The target was the ribosomal processing cysteine protease Prp from Peptoniphilus.

Target sequence: MTRIDLYKKGDYYYGFKSCGHAEGDFDTLVCSSISTLTQTLYFTLIEKLGISESDISDTQGDGLLKIEILKSEIFKRNDIQTCFEFMIKGIELIDEAYPGYLTLKKVEVQND

Starting minibinder sequence: SERFRRFFRREMESHADELVRVLERRGYPSDEAERLVKELKAAEEPFEILYYMIQIIVTVIELLKQ

Co-folded model of the target and the binder:
Amino acid sequence: MTRIDLYKKGDYYYGFKSCGHAEGDFDTLVCSSISTLTQTLYFTLIEKLGISESDISDTQGDGLLKIEILKSEIFKRNDIQTCFEFMIKGIELIDEAYPGYLTLKKVEVQND
Amino acid sequence: SERFRRFFRREMESHADELVRVLERRGYPSDEAERLVKELKAAEEPFEILYYMIQIIVTVIELLKQ
């Protein structure tokens, strides 16, 4: 099962954590599809939208990807928010097509 | 960024290997499944990696619908 937490501060997405292990064919399909979306988002943020690698925290592990944009002036940009909403819609469509293979949660995180 | 391009490649190759095992378990021709993975692993540009990954994903979707 793939588990996705979307990080929000107020109305703004700023990151996510994706983790889990695929067991079986449908799990493998969903896990790979989610990873394609999340990796393409990260690639777009860096290569297309010009976010510096020093402004993104990433953690990568066995079945784990976590990214966070560290500055609110960056993640409050409308183009950044649109990219997150695109990825989120893709995840929602996958969940609708393959119910029971992923969880998607929004996590409110306080500013420090 | 070269660090992210290497990470992207490693992740896509890992997923492609797992999806090819799905294809082969479900009776998809092994030579065609292995060709797609070979092309993905030989691709130099991230767009080409993504192109082959999408082809593999679509193939698995079609196979699992049968």

Every structure and binding outcome described here was computed, not measured.

Our calculations indicated that R to N at position 26 of the binder was roughly neutral toward complex formation. R26, on helix 1, had formed a salt bridge with target D25, whereas the shorter asparagine found no steady partner. That bridge seemed dispensable here, and the starting design remained the baseline.

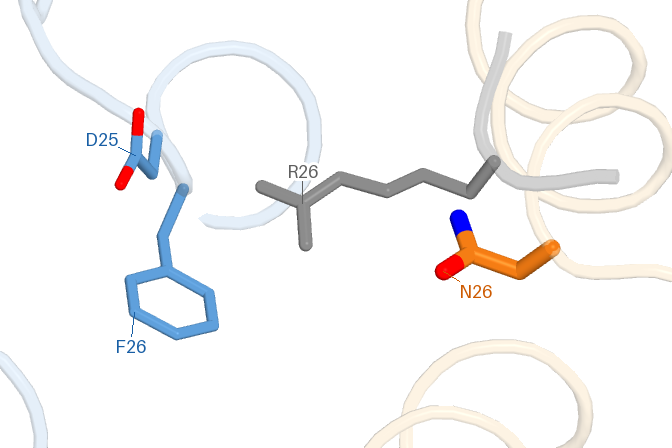
R to N at position 26 near target D25 and F26, with the old side chain gray, the new one orange and target residues blue. Throughout, dashed lines are the polar contacts of just the one model drawn; the text follows the consensus of the predictions, so the two can differ.

When V to H at position 22 was introduced, the predicted complex was much weaker. V22, on helix 1, had rested against target D25 and T28, and the variant could not be placed reliably. A larger, polar ring may have fitted poorly there.

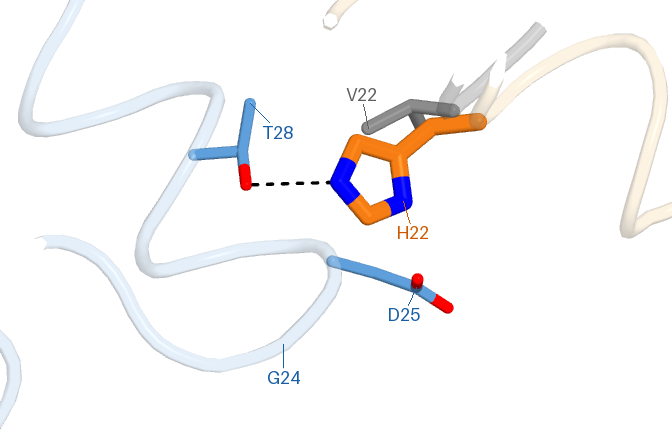
V to H at position 22, beside target G24, D25 and T28.

A design combining R to M at position 5, L to T at position 19 and L to Y at position 50 was classified as reducing predicted affinity. On helix 1, M5 lost the salt bridge to target E47, and T19 traded packing against target T28 and S32 for a hydrogen bond to S32. On helix 3, Y50 lay against target T36 and T40, which leucine had only grazed, but this apparently did not compensate.

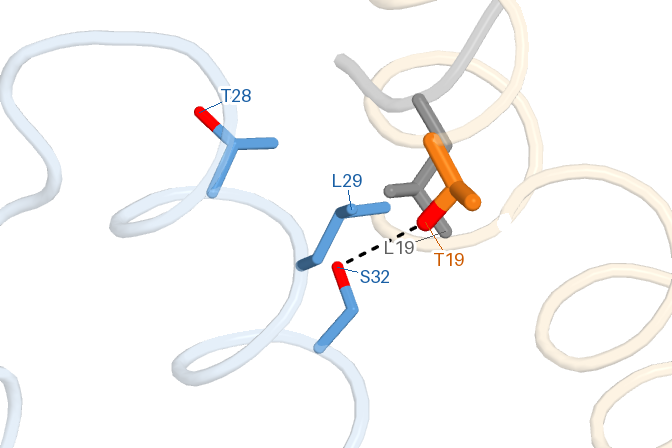
L to T at position 19, with target T28, L29 and S32.

The calculations indicated that L to D at position 50 strongly disfavored complex formation. Although L50 had only brushed target T36 and T40, no dependable binding mode remained. Burying a charge may have been costly, or aspartate may have destabilized helix 3.

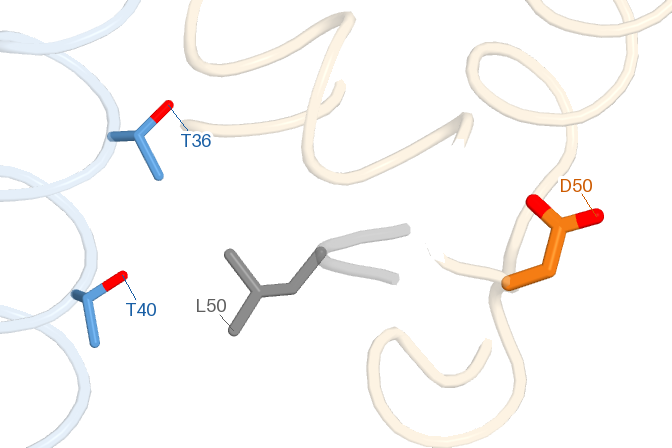
L to D at position 50, overlaid on the baseline pose near target T36 and T40.

With E to H at position 11, L to K at position 19 and L to K at position 50, the modelled complex was far weaker. Binder E11 had contacted target Q39, L19 had met target T28 and S32, and L50 had sat near target T36 and T40. The new arrangement was uncertain. Charging both leucine sites was a plausible cause, though no substitution was tested alone.

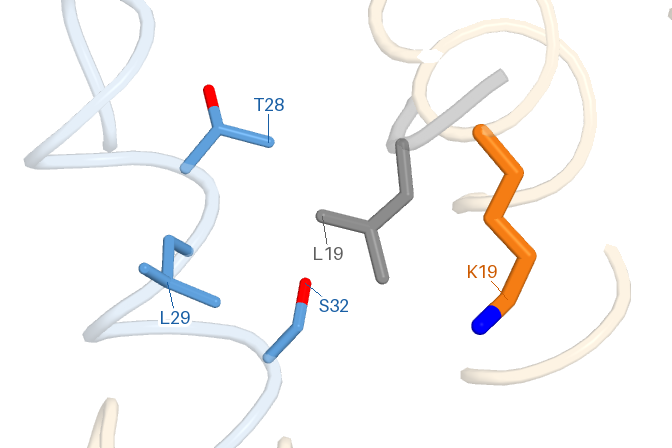
L to K at position 19, overlaid on the baseline pose beside target T28, L29 and S32.

The combination of M to T at position 12, R to H at position 26 and I to Y at position 57 was predicted to be affinity-reducing. Binder M12 had touched target Q39, R26 had paired with target D25, and I57 on helix 3 had skimmed target L29, S32, S33 and T36. Without a trustworthy model of the new interface, the loss could not be assigned.

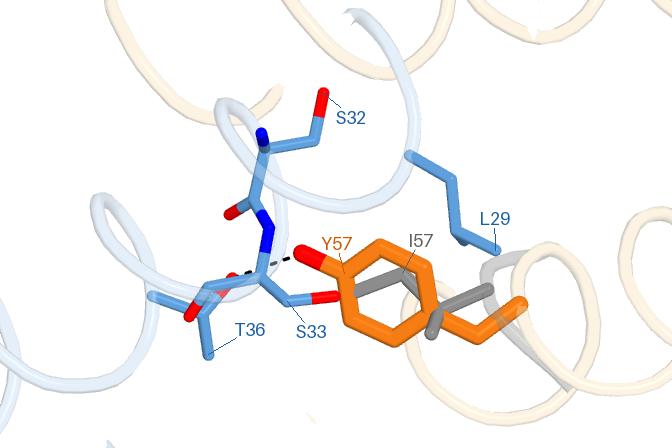
I to Y at position 57, with target L29, S32, S33 and T36.

Our calculations indicated that F to M at position 4, F to Q at position 7 and H to N at position 15 together disfavored complex formation. Along helix 1, M4 kept target Y42 but exchanged F43 for D58 and Q60, while Q7 kept target Q60 and lost Q39 and L65. N15 still touched target S32 but lacked histidine's hydrogen bonds to S32 and S35. The thinner contacts at positions 7 and 15 may have been responsible.

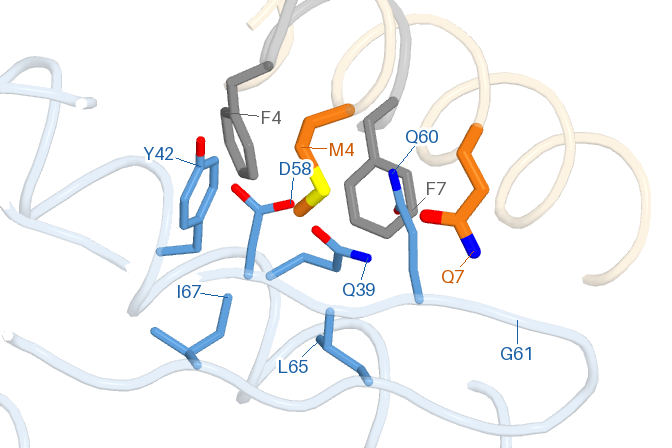
F to M at position 4 and F to Q at position 7, among target Q39, Y42, D58, Q60 and L65.

When F to I at position 4, L to P at position 19 and I to R at position 57 were introduced, the predicted complex was much weaker. F4 had leaned on target Y42 and F43, and both L19 and I57 had faced target S32. No convincing placement emerged. Proline could have disrupted helix 1, and arginine could have been too bulky or too charged for its site.

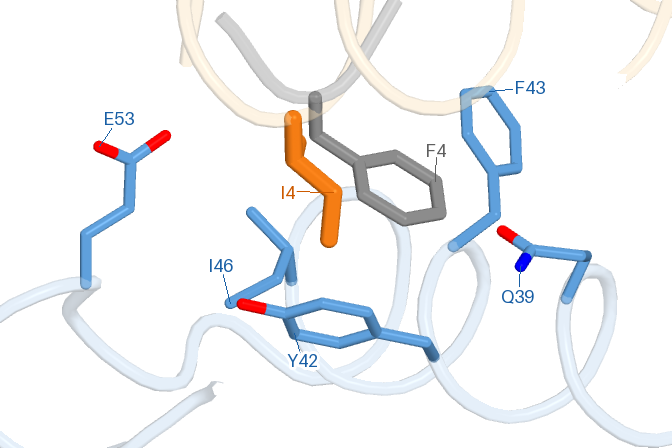
F to I at position 4, overlaid on the baseline pose near target Y42, F43 and I46.

A design with E to D at position 18 and L to V at position 19 was computed to be affinity-reducing. E18 had scarcely reached target T28, while L19 had packed against target T28 and S32, and the new contacts could not be established. Both replacements were shorter and less helix-favoring, which may have mattered.

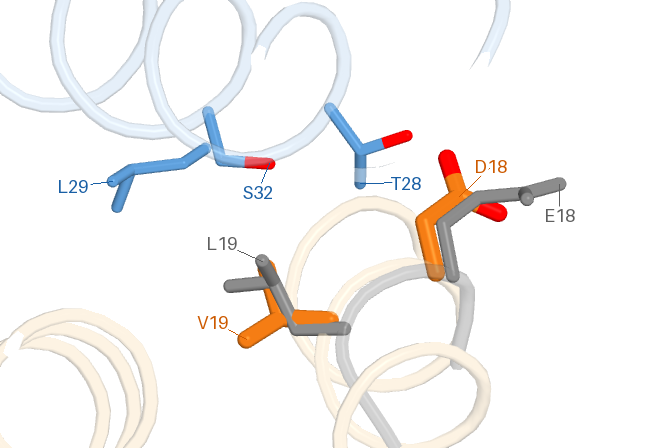
E to D at position 18 and L to V at position 19, with target T28, L29 and S32.

In our calculations, P to A at position 46 strongly disfavored complex formation. This helix 3 proline had sat against target F43, and with alanine the binder's position became uncertain. The ring probably either provided useful packing against the aromatic side chain or set the local backbone shape.

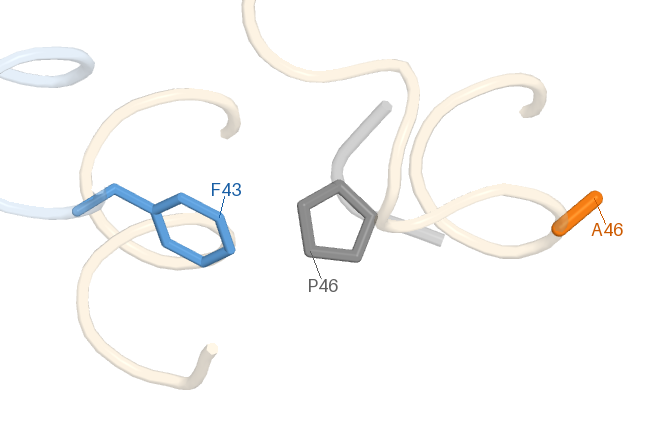
P to A at position 46, overlaid on the baseline pose beside target F43.

When F to L at position 8 was introduced, the predicted complex was much tighter. F8, on helix 1, had pressed against target Q39, which leucine only grazed, and the backbone hydrogen bond of binder S1 moved from target E47 to E53. Less contact did not obviously explain the gain, though a smaller side chain may have let the helix settle better. This design became the baseline.

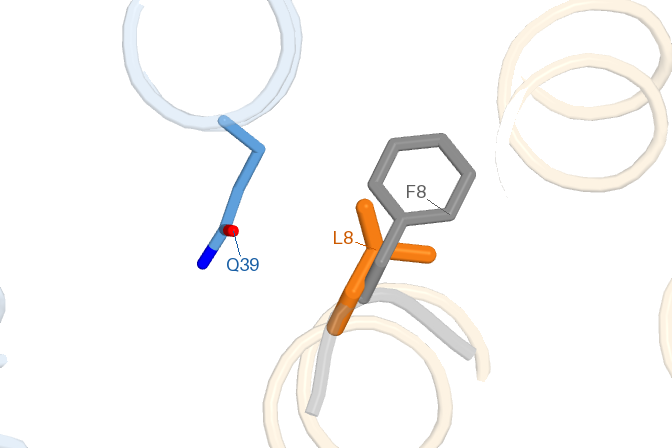
F to L at position 8, beside target Q39.

The design carrying F to M at position 4, V to Y at position 22 and P to W at position 46 was classified as sharply reducing predicted affinity. M4 reached target Y42, D58, Q60 and L65, Y22 kept target D25 but lost T28, and W46 touched target Q39 as well as F43. Elsewhere, binder H15 lost its hydrogen bond to target S32, and R26 its salt bridge. The large rings may have displaced the binder.

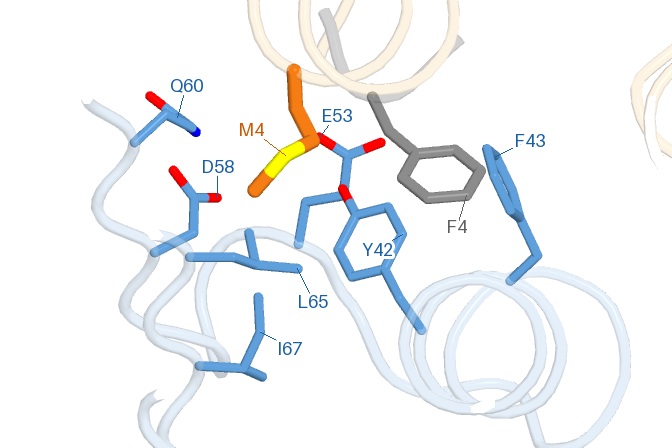
F to M at position 4, among target Y42, F43, D58, Q60 and L65.

Our calculations indicated that R to N at position 3, F to R at position 7 and I to M at position 61 favored complex formation. N3 gave up the salt bridge to target D58, but R7 took it over while still lying against target Q60. M61, on helix 3, preserved the contact with target L29. Arginine plausibly suited the polar surroundings of position 7, although its effect was not isolated. All three substitutions entered the baseline.

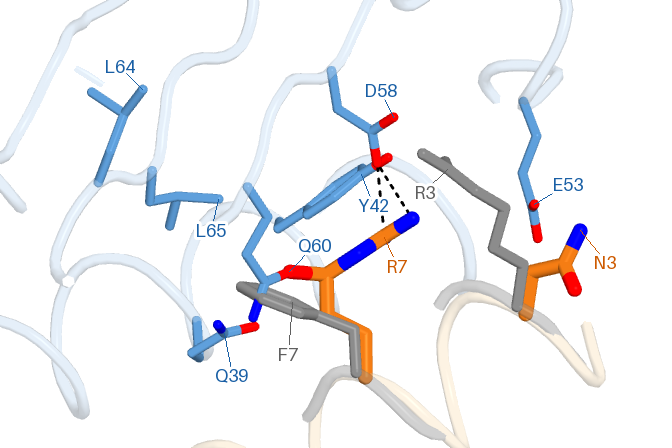
F to R at position 7 and R to N at position 3, with target Q39, D58, Q60 and L65.

With N to R at position 3 and E to D at position 11, the modelled complex was tighter. The restored R3 reclaimed target D58 from binder R7, and D11 hydrogen-bonded to target Q39, which glutamate had hardly touched in the baseline. Binder F4 also gained packing against target D58, Q60 and I67. Either substitution could have helped, and both were carried forward.

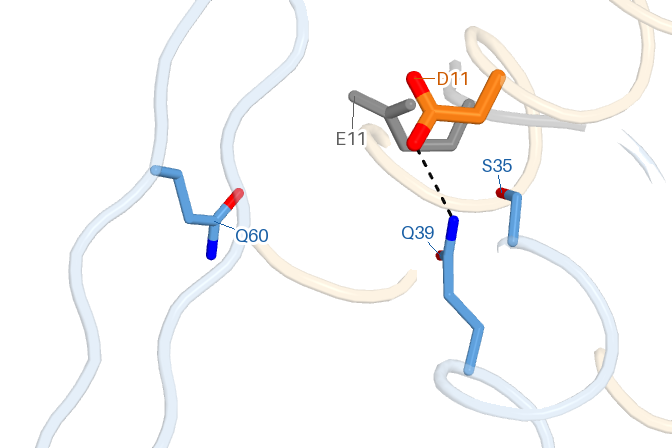
E to D at position 11, near target S35, Q39 and Q60.

Together, R to Y at position 26, I to T at position 57 and L to N at position 64 were predicted to be strongly affinity-reducing. Y26 lost the bridge to target D25, T57 drew back from target S32, and N64 still met target F26. Binder H15 also lost its hold on target S35. Since the bridge had seemed dispensable earlier, the more polar helix 3 was the likelier cause.

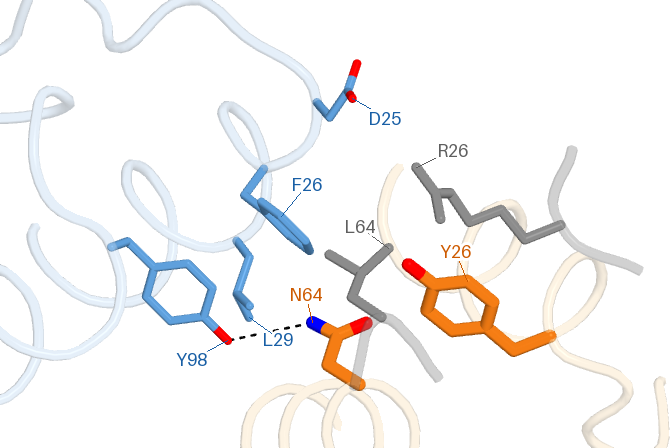
L to N at position 64 and R to Y at position 26, with target D25, F26, L29 and Y98.

The calculations indicated that F to L at position 4, R to M at position 7 and L to F at position 50 greatly disfavored complex formation. L4 kept target Y42 but shifted from D58, Q60 and I67 toward F43 and I46. M7 could not make arginine's hydrogen bonds to target Q60 and the backbone of target L64. F50 added contact with target Q39, but binder R5 lost its bridge to target E47. The polar losses may have outweighed any new packing.

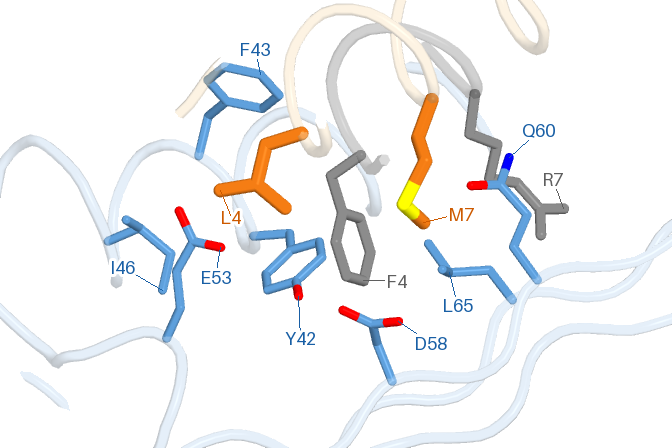
F to L at position 4 and R to M at position 7, among target Y42, F43, I46, D58 and Q60.

When F to M at position 4, E to A at position 18 and I to T at position 54 were introduced, the predicted complex was tighter. M4 kept target Y42, D58 and I67 and exchanged Q60 for L65, while binder S1 gained a hydrogen bond to target Y42. A18 and, on helix 3, T54 remained barely in reach of target T28 and T36, respectively. Flexible methionine may have fitted well, but it had also appeared in poorer designs and could not be credited alone. All three joined the baseline.

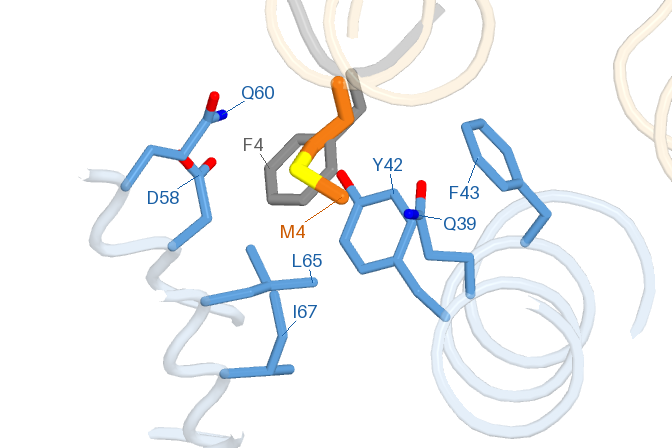
F to M at position 4, with target Y42, D58, Q60, L65 and I67.

The reversion of L to F at position 8 was classified as greatly reducing predicted affinity. Both side chains contacted target Q39 and F43, but with phenylalanine, binder M4 moved from target D58 and L65 toward F43 and I46, and S1 lost its hydrogen bond to target Y42. The ring seemed to alter how the start of helix 1 sat, and leucine was retained.

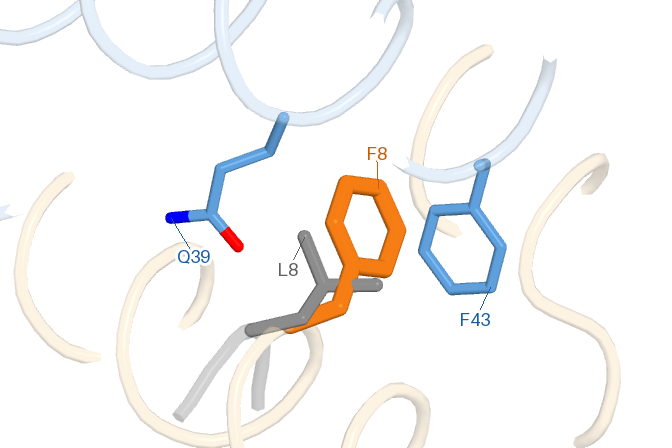
L to F at position 8, beside target Q39 and F43.

The best design overall carried M4, R7, L8, D11, A18, T54 and M61. Its interface was modelled with confidence, and it was predicted to bind far better than the starting design.

Final sequence: SERMRRRLRRDMESHADALVRVLERRGYPSDEAERLVKELKAAEEPFEILYYMTQIIVTVMELLKQ

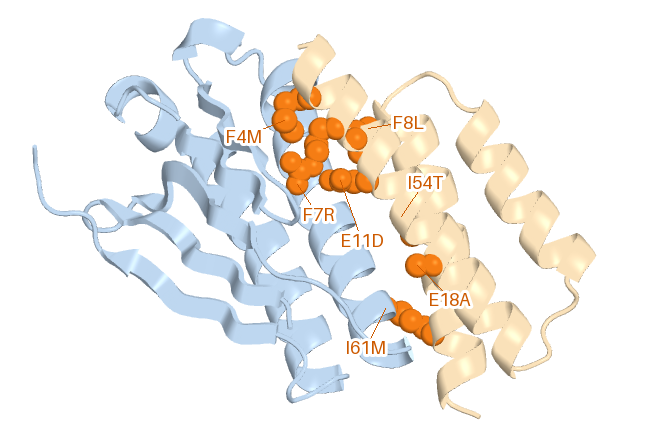
The whole final complex, with the target pale blue, the binder pale orange and side chains that differ from the start as orange spheres.

The predictions favored a binder that laid helix 1 along the target, supported by helix 3. The clearest preference, isolated in both directions, was for leucine over phenylalanine at position 8, against target Q39 and F43. With less certainty, they favored methionine at position 4 against target Y42, L65 and I67, surrounded by polar pairings: binder R3 with target D58, R5 with target E47, R7 with the backbone of target L64, D11 with target Q39 and H15 with target S35. Binder R25 and R26 paired with target D25, although R26 appeared replaceable.

Elsewhere, the predictions favored moderately sized nonpolar side chains: binder L19 and V22 near target D25, T28 and L29, P46 against target F43, L50 over target T36 and T40, and I57, V60, M61 and L64 around target F26, L29 and S32. Binder F47 added aromatic packing against target F43. Besides phenylalanine at position 8, the substitutions most clearly to avoid were histidine at 22, alanine at 46 and aspartate at 50. Every design that replaced binder L19 or I57 also fared worse, though always alongside other substitutions.